Substitutions in a nanobody directed at a DUF6883 domain-containing protein

The target was a DUF6883 domain-containing protein from Cytophagales.

Target sequence: MPGRENAIVEDSKIAGYLLNLQHPDGRSKAGFFLRAGFGLGQAEEFRELLLRQAMWHQVSKTEQTKFGTKYIIDGIVETPHHFSFNLRTVWMLGADSEQPKLVTAYPLTP

Starting nanobody sequence (numbered sequentially, not by an antibody scheme): EVQLVESGGGLVQAGGSLRLSCAASGSISSILMMGWYRQAPGKQRVVVASITSSGRTDYSNSVKGRFTISRDNAKNTVYLQMNSLKPEDTAVYYCWLALSSGRNYWGQGTQVTVSS

Here is the predicted structure of the unmutated complex.
């Protein structure tokens, strides 16, 4: 993924979506991540996990969009709470950007 | 606001060892990750090793078993112990740091040259 060393996970993606049990589209994801050990009190550890995914895992799939290129990165992650799972992260690199931004993340079923 | 200063690079024969150091100074808030990248002549800059605030380490396949990343939290310093060096390890090695705020910083780079 071009610019992976500059990848960013916005605070609104973490607290407002992926760890938000009240988000209509994200609540099932937030439920899983909570059971994996990531509540709002672990937001920094969650960001670290997502950035390590971007830094170390190979791109599984790319998709061209009118806003830029989506990069899909799948990989087994190991949490600091003795839990491992297959994580998909989706990153968007805008045509004029050097900084991929997280779009979403969710576990892949075995 | 954060300055990274690398040291320990140089010329070494194949099979030899070097230890790189990188000291962080300035307005250091919460450090999320530290690491080392390298750029060989005519190639892209690539990740070599990283270490998290909790001490989790990750290595590229090309350096696993030969390189060891470590940190000294009291000194805000990250190290790269490079053993069994090969000519393919010849590159400029860059220290890298990510803060919890999302800001990233790079060192100036230190040259490592491994002669056969």
């Amino acid at each position: 993924m071009p610019g992976r060393e500059n990848a960013i996970v916005e605070d609104s993606k973490i607290a407002g979506y992926l760890l938000n049990l009240q988000h209509p589209d994200g609540r099932s994801k937030a439920g899983f991540f909570l059971r994996a050990g990531f509540g709002l009190g672990q937001a920094e550890e969650f960001r670290e996990l997502l950035l390590r995914q971007a830094m170390w895992h190979q791109v599984s799939k790319t998709e061209q969009t009118k806003f830029g290129t989506k990069y899909i990165i799948d990989g087994i992650v190991e949490t600091p709470h003795h839990f491992s799972f297959n994580l998909r992260t989706v990153w968007m690199l805008g045509a004029d950007s050097e900084q991929p931004k997280l779009v979403t993340a969710y576990p892949l079923t075995p | 606001e954060v300055q990274l200063v690398e040291s320990g690079g140089g010329l070494v024969q194949a099979g030899g060892s070097l230890r790189l150091s990188c000291a962080a100074s300035g307005s250091i808030s919460s450090i999320l990750m530290m690491g080392w990248y390298r750029q060989a002549p005519g190639k892209q800059r690539v990740v070599v090793a990283s270490i998290t605030s909790s001490g989790r380490t990750d290595y590229s396949n090309s350096v696993k078993g030969r390189f060891t990343i470590s940190r000294d939290n009291a000194k805000n310093t990250v190290y790269l112990q490079m053993n069994s060096l090969k000519p393919e390890d010849t590159a400029v090695y860059y220290c890298w740091l990510a803060l919890s705020s999302g800001r990233n910083y790079w060192g100036q780079g230190t040259q490592v040259t491994v002669s056969s």

All structures and outcomes described here were predicted by computation, and none was measured in the laboratory.

1. The first mutant carried W96N in CDR3, replacing a tryptophan that rested against target Met55. The substitution was predicted to weaken binding greatly, and the starting design was kept. The mutant could not be placed reliably on the target. A small, polar amide was probably a poor replacement for an aromatic ring beside the nonpolar methionine.

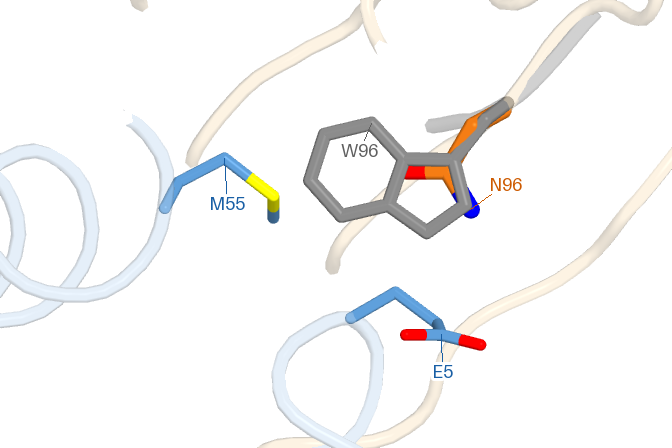
W96N near target Glu5 and Met55, with the old side chain in gray, the new one in orange and target residues in blue. The close-ups each come from a single predicted structure, whose polar contacts are dashed; some don't hold up in repeat predictions, and the text doesn't count them.

2. T52I altered a CDR2 threonine that lay against target Glu48. The modelled interaction got weaker than in the starting design, and no dependable binding geometry emerged. Isoleucine adds bulk and lacks the hydroxyl of threonine, which may have made it a less suitable neighbor for a carboxylate.

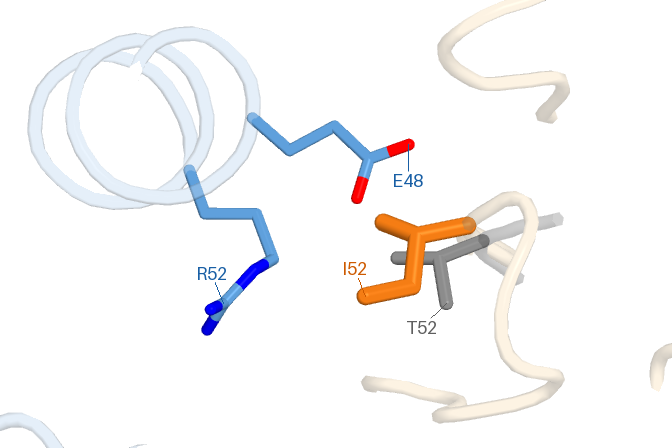
T52I beside target Glu48 and Arg52.

3. L32V in CDR1 was combined with S54N and R56Y in CDR2. Leu32 had contacted target Glu44, Arg47 and Glu48, while Ser54 only grazed Glu48. Binder Arg56 had lain against the like-charged target Arg52 and engaged target Glu78 through a salt bridge and a hydrogen bond to its backbone. This mutant was predicted to bind far worse than the starting design. Its contacts were uncertain, and the loss could not be assigned to any one substitution.

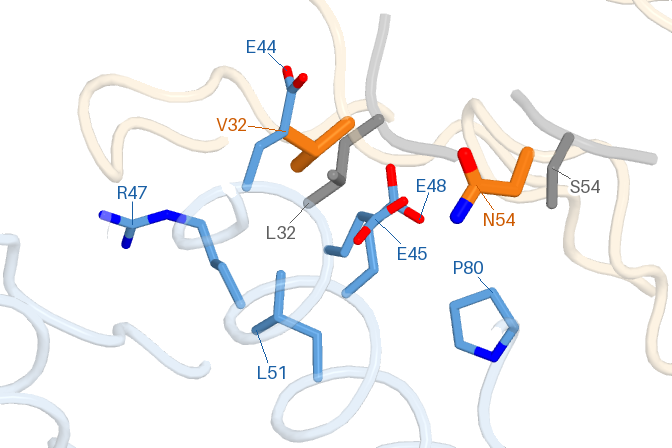
L32V and S54N with target residues including Glu44, Arg47, Glu48 and Leu51.

4. G102N added a side chain at a CDR3 position that had no consistent contact with the target. The modelled interface improved, making this mutant the best design so far. Asn102 settled against target Ile8 and formed a hydrogen bond with the backbone of target Val9. The amide probably helped by anchoring CDR3 to the exposed main chain of this loop.

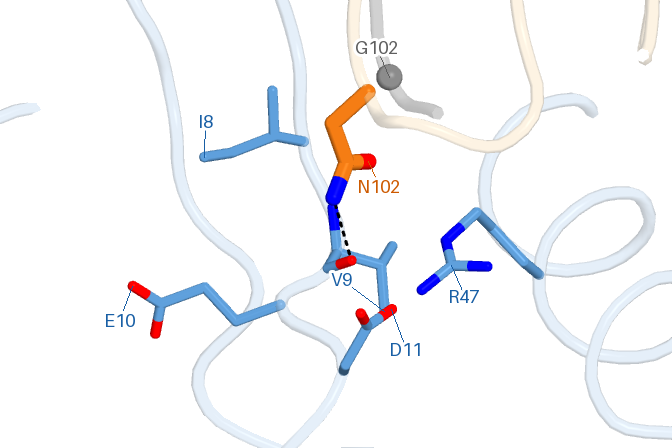
G102N alongside target Ile8, Val9, Glu10, Asp11 and Arg47.

5. S50W replaced a CDR2 serine that both touched and hydrogen-bonded to target Trp56. Relative to the G102N design, it was predicted to destabilize the complex severely. No reliable arrangement was obtained; the large indole probably lacked room where the short hydroxyl side chain had fitted.

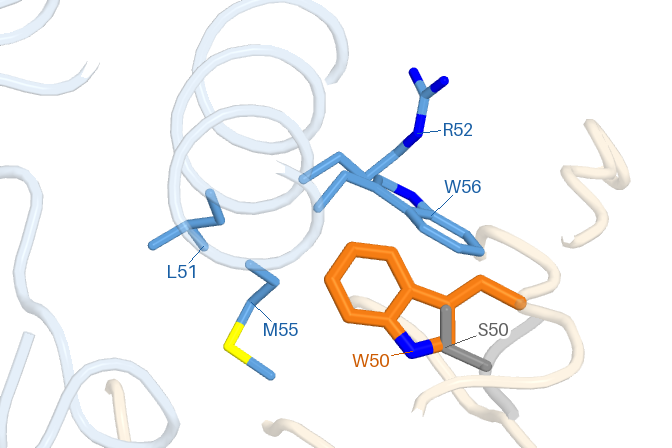
S50W with target Leu51, Arg52, Met55 and Trp56.

6. S50N, R56K and D58S were introduced together in CDR2. Ser50 and Asp58 had both contacted target Trp56, the serine with a hydrogen bond, while binder Arg56 had touched target Arg52 and paired with target Glu78. Predicted binding was much weaker, and the new contacts could not be established. Disruption around target Trp56 was a plausible cause, although the individual effects were not separated.

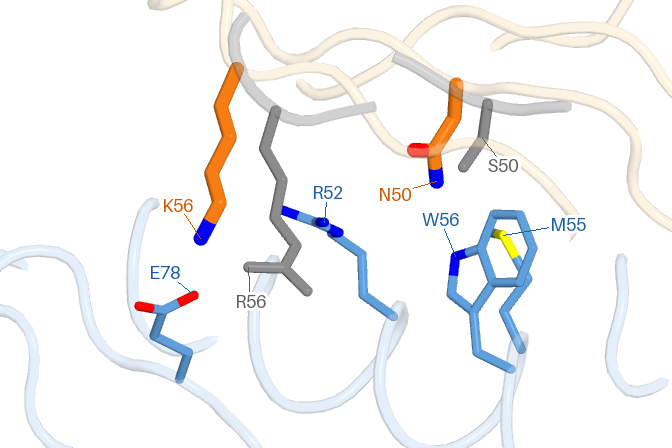
R56K and S50N near target Arg52, Met55, Trp56 and Glu78.

7. S50D put a carboxylate in place of the serine hydroxyl that bonded to target Trp56. The modelled interface deteriorated sharply, leaving no trustworthy placement of the nanobody. Together with S50W, this suggested a confined site that accepted neither extra bulk nor a charge shielded from water.

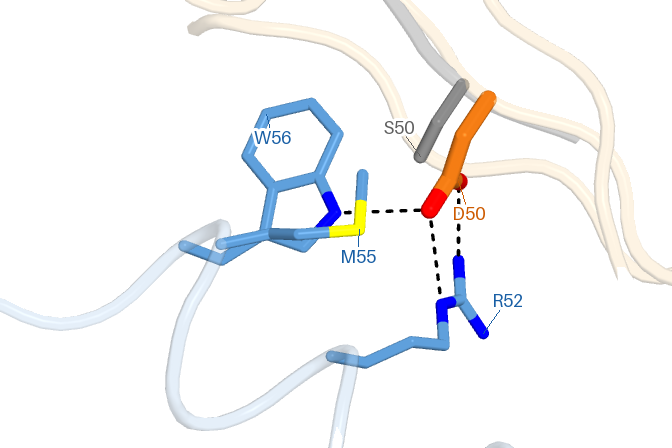
S50D next to target Arg52, Met55 and Trp56.

8. D58Y exchanged the CDR2 aspartate adjoining target Trp56 for an aromatic residue. The mutant was predicted to bind worse than the G102N design. Tyr58 contacted target Trp56 and Arg52 and hydrogen-bonded to the latter, and binder Met33 reached target Leu51. However, binder Met33 and Arg56 lost their packing against target Arg52, and binder Ser30 lost its hydrogen bond to target Glu44. Accommodating the ring may have cost more than its own contacts supplied.

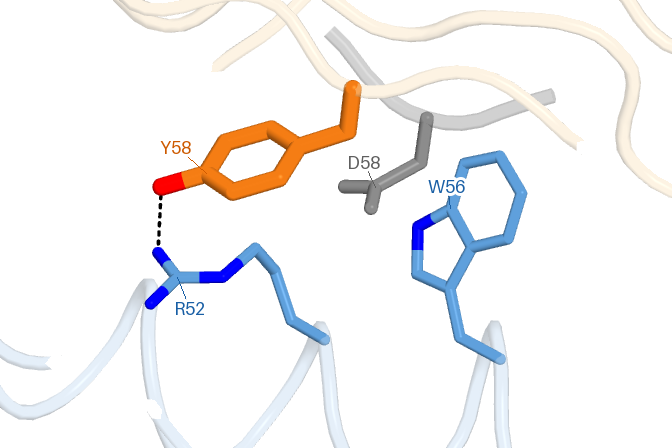
D58Y beside target Arg52 and Trp56.

9. L32F enlarged the CDR1 leucine, which in the best design so far sat against target Arg47 and Glu48. This was predicted to weaken binding. Phe32 kept those neighbors and added target Glu44 and Leu51, so the contacts alone did not explain the result. The rigid ring may have fitted the helix surface less comfortably than an aliphatic side chain.

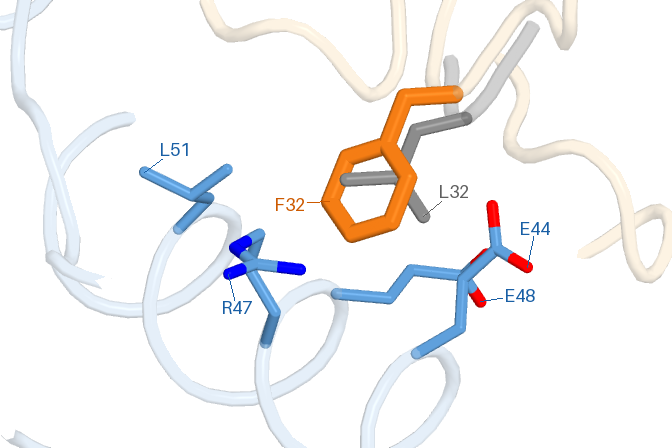
L32F with target Glu44, Arg47, Glu48 and Leu51.

10. N104F replaced a CDR3 asparagine that hydrogen-bonded to the backbone of target Glu5. The modelled interaction became far weaker, and the bound orientation was unresolved. A phenyl ring cannot form such a bond, so the polar main chain of the target loop probably lost a partner.

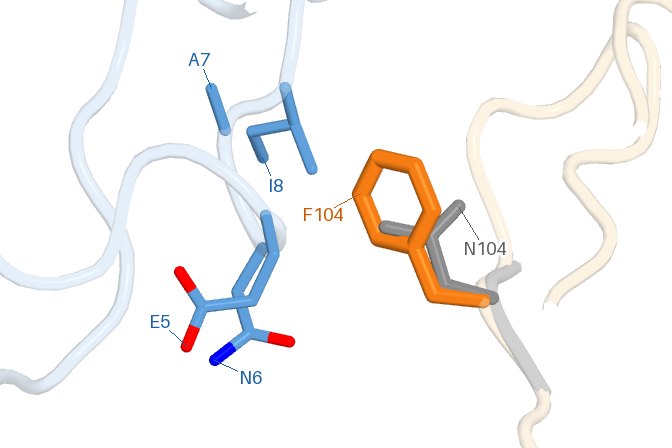
N104F, superimposed on the earlier design's pose, with target Glu5, Asn6, Ala7 and Ile8.

11. N102A shortened the CDR3 asparagine that touched target Ile8 and bonded to the backbone of target Val9. The complex was predicted to be less stable. Ala102 still contacted Ile8 but made no hydrogen bond to Val9, which pointed to the amide as the useful feature of Asn102.

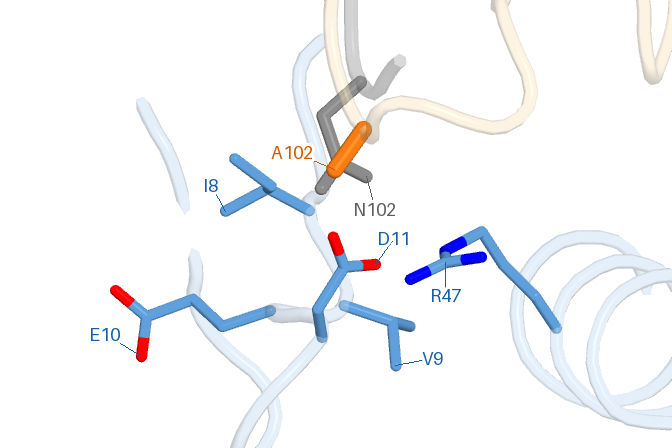
N102A near target Ile8, Val9, Glu10, Asp11 and Arg47.

12. N102I gave the same asparagine, with its contacts to target Ile8 and Val9, a larger nonpolar replacement. Predicted binding weakened, and the G102N design remained the best so far. Ile102 touched target Ile8 and Glu10, and binder Arg56 gained a hydrogen bond to the backbone of target Glu78. These additions apparently did not compensate for the missing bond to Val9.

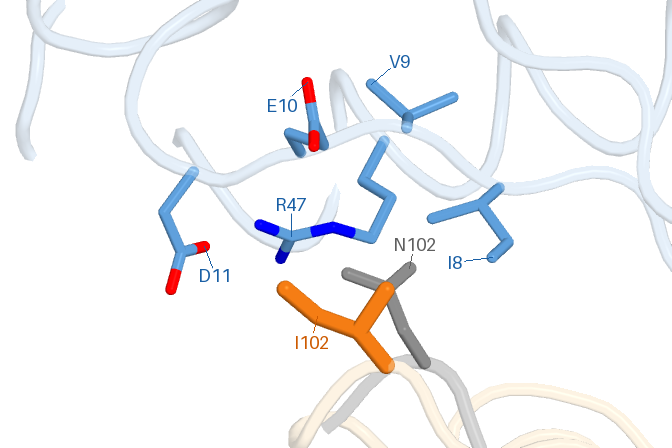
N102I near target Ile8, Val9, Glu10, Asp11 and Arg47.

13. S50G and D58P in CDR2 were combined with S100D in CDR3. Ser50 and Asp58 had contacted target Trp56; Ser100 had touched and hydrogen-bonded to target Glu44 and bonded through its own backbone to target Arg47. The mutant was predicted to bind much worse, and its contacts could not be defined. Loss of the Ser50 hydroxyl, backbone strain from proline, or repulsion between Asp100 and target Glu44 could each have contributed.

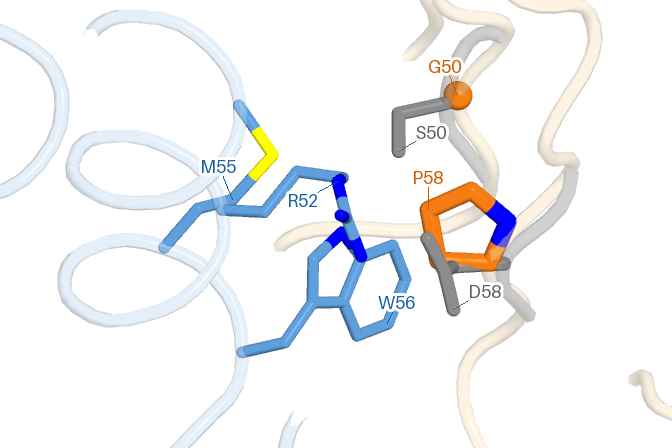
D58P and S50G, superimposed on the earlier design's pose, with target Arg52, Met55 and Trp56.

14. N104R placed a long, positively charged side chain where asparagine had bonded to the backbone of target Glu5. It was predicted to strengthen binding greatly and joined G102N in the best design so far. Arg104 hydrogen-bonded to the backbones of both target Glu5 and Ala7. Binder Leu32 and Met33 gained contact with target Leu51, and the backbone of binder Ser54 bonded to target Glu48, although binder Trp96 lost its bond to the Glu5 backbone. The reach and hydrogen-bond donors of arginine probably suited the carbonyl groups of this loop.

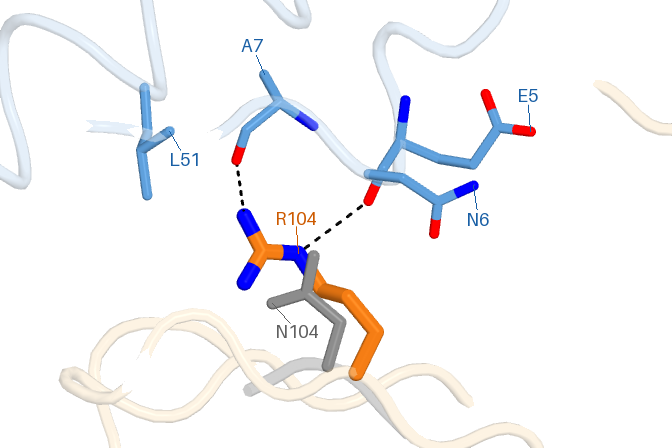
N104R with target Glu5, Asn6, Ala7 and Leu51.

15. R56K retained the positive charge of a CDR2 residue that lay against target Arg52 and formed a salt bridge with target Glu78. Predicted binding was essentially unchanged, and the substitution was not carried forward. Lys56 still touched target Arg52, but both the salt bridge and the close approach of like charges disappeared. The lost attraction and the relieved repulsion may have cancelled.

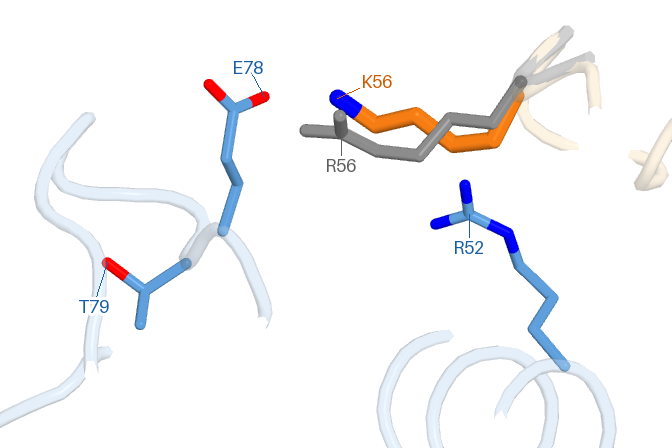
R56K beside target Arg52, Glu78 and Thr79.

16. S30G, D58E and R104Q changed CDR1, CDR2 and CDR3, respectively. Ser30 had hydrogen-bonded to target Glu44, Asp58 had touched target Trp56 and formed a salt bridge with target Arg52, and Arg104 had bonded to the target backbone at Glu5 and Ala7. The modelled interface deteriorated greatly, with no credible bound structure. Glutamine may have been too short to span the loop, but its effect could not be separated from those of the other substitutions.

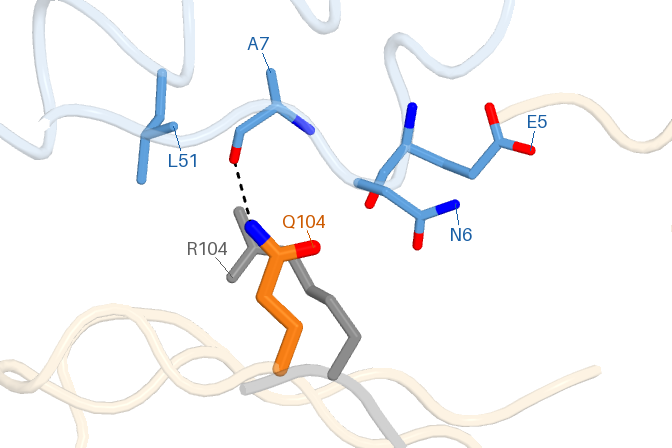
R104Q with target Glu5, Asn6, Ala7 and Leu51.

17. D58Y was next made in the design carrying Arg104, where Asp58 paired with target Arg52 and touched target Trp56. The substitution was predicted to destabilize this complex too. Tyr58 contacted both residues, but a hydrogen bond replaced the salt bridge. Binder Leu32 shifted from target Leu51 to Glu44, and binder Met33 from target Arg52 to Glu48. Binder Trp96 regained its bond to the target Glu5 backbone, while binder Ser50 lost its packing against target Trp56. In both backgrounds, the ring appeared to unsettle neighboring contacts.

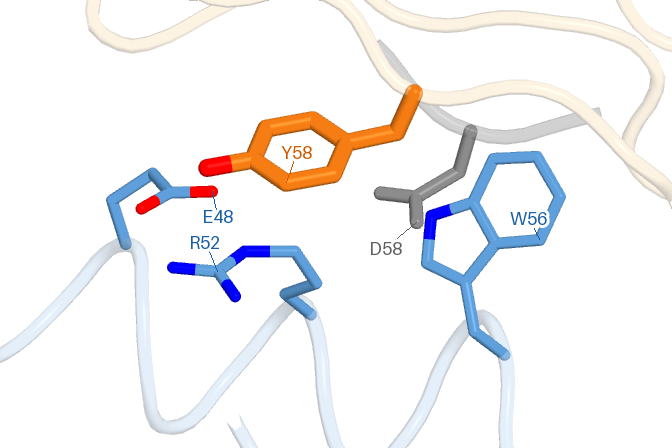
D58Y near target Glu48, Arg52 and Trp56.

18. L32I, S53H and W96Y were introduced together, one in each CDR. Leu32 had contacted target Arg47, Glu48 and Leu51, Ser53 had hydrogen-bonded to Glu48, and Trp96 had rested on target Met55. The modelled interaction got stronger, and all three substitutions were retained. Ile32 kept the contacts of leucine, and His53 bonded to Glu48 through its own backbone. Tyr96 preserved the Met55 contact while touching target Glu5 and bonding to its backbone. Binder Arg104 gained contact with target Asn6, whereas binder Ser100 lost its bond to target Glu44. The tyrosine's combination of ring and hydroxyl may have helped, but no mutant isolated any of these substitutions.

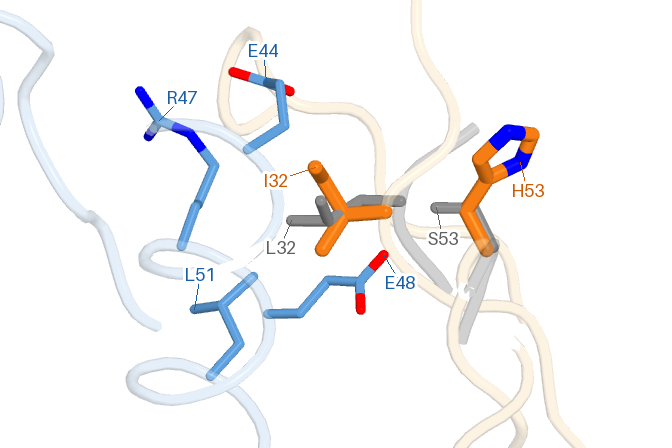
L32I and S53H with target Glu44, Arg47, Glu48 and Leu51.

The best design overall was mutant 18, which carried L32I, S53H, W96Y, G102N and N104R. It was predicted to bind far better than the starting nanobody, and its interface was modelled with confidence.

Final sequence: EVQLVESGGGLVQAGGSLRLSCAASGSISSIIMMGWYRQAPGKQRVVVASITHSGRTDYSNSVKGRFTISRDNAKNTVYLQMNSLKPEDTAVYYCYLALSSNRRYWGQGTQVTVSS

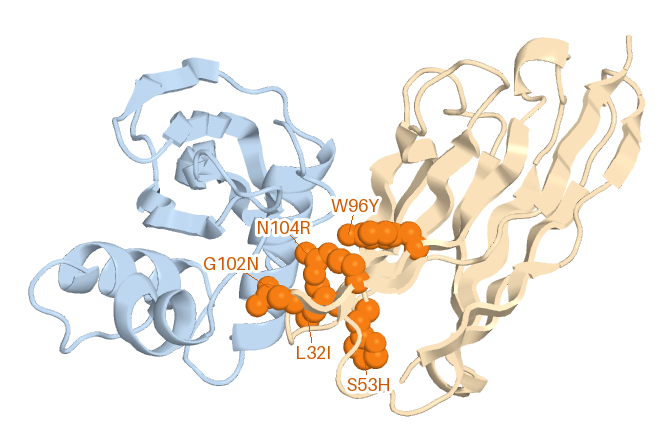
The whole final complex, with the target in pale blue, the binder in pale orange and side chains that differ from the start as orange spheres.

The predictions favored a binder whose CDR3 hydrogen-bonded to the target backbone between Glu5 and Val9. Asn102 and Arg104 were the best-supported choices, each having improved the modelled interface as a single substitution. Against the helical surface, the preferred design placed an aromatic residue at position 96 on target Met55, supported by framework Tyr37 and Val47, and the nonpolar Ile32 and Met33 on target Leu51. In CDR2, the predictions favored short polar side chains: Ser50 for target Trp56, Thr52 for target Glu48, and the acidic Asp58 for target Arg52. Binder position 56 accepted either arginine or lysine.

The predictions argued against nonpolar side chains at binder positions 52, 102 and 104, a small amide at 96, bulk or negative charge at 50, and aromatic rings at 32 and 58, even where those rings touched more of the target.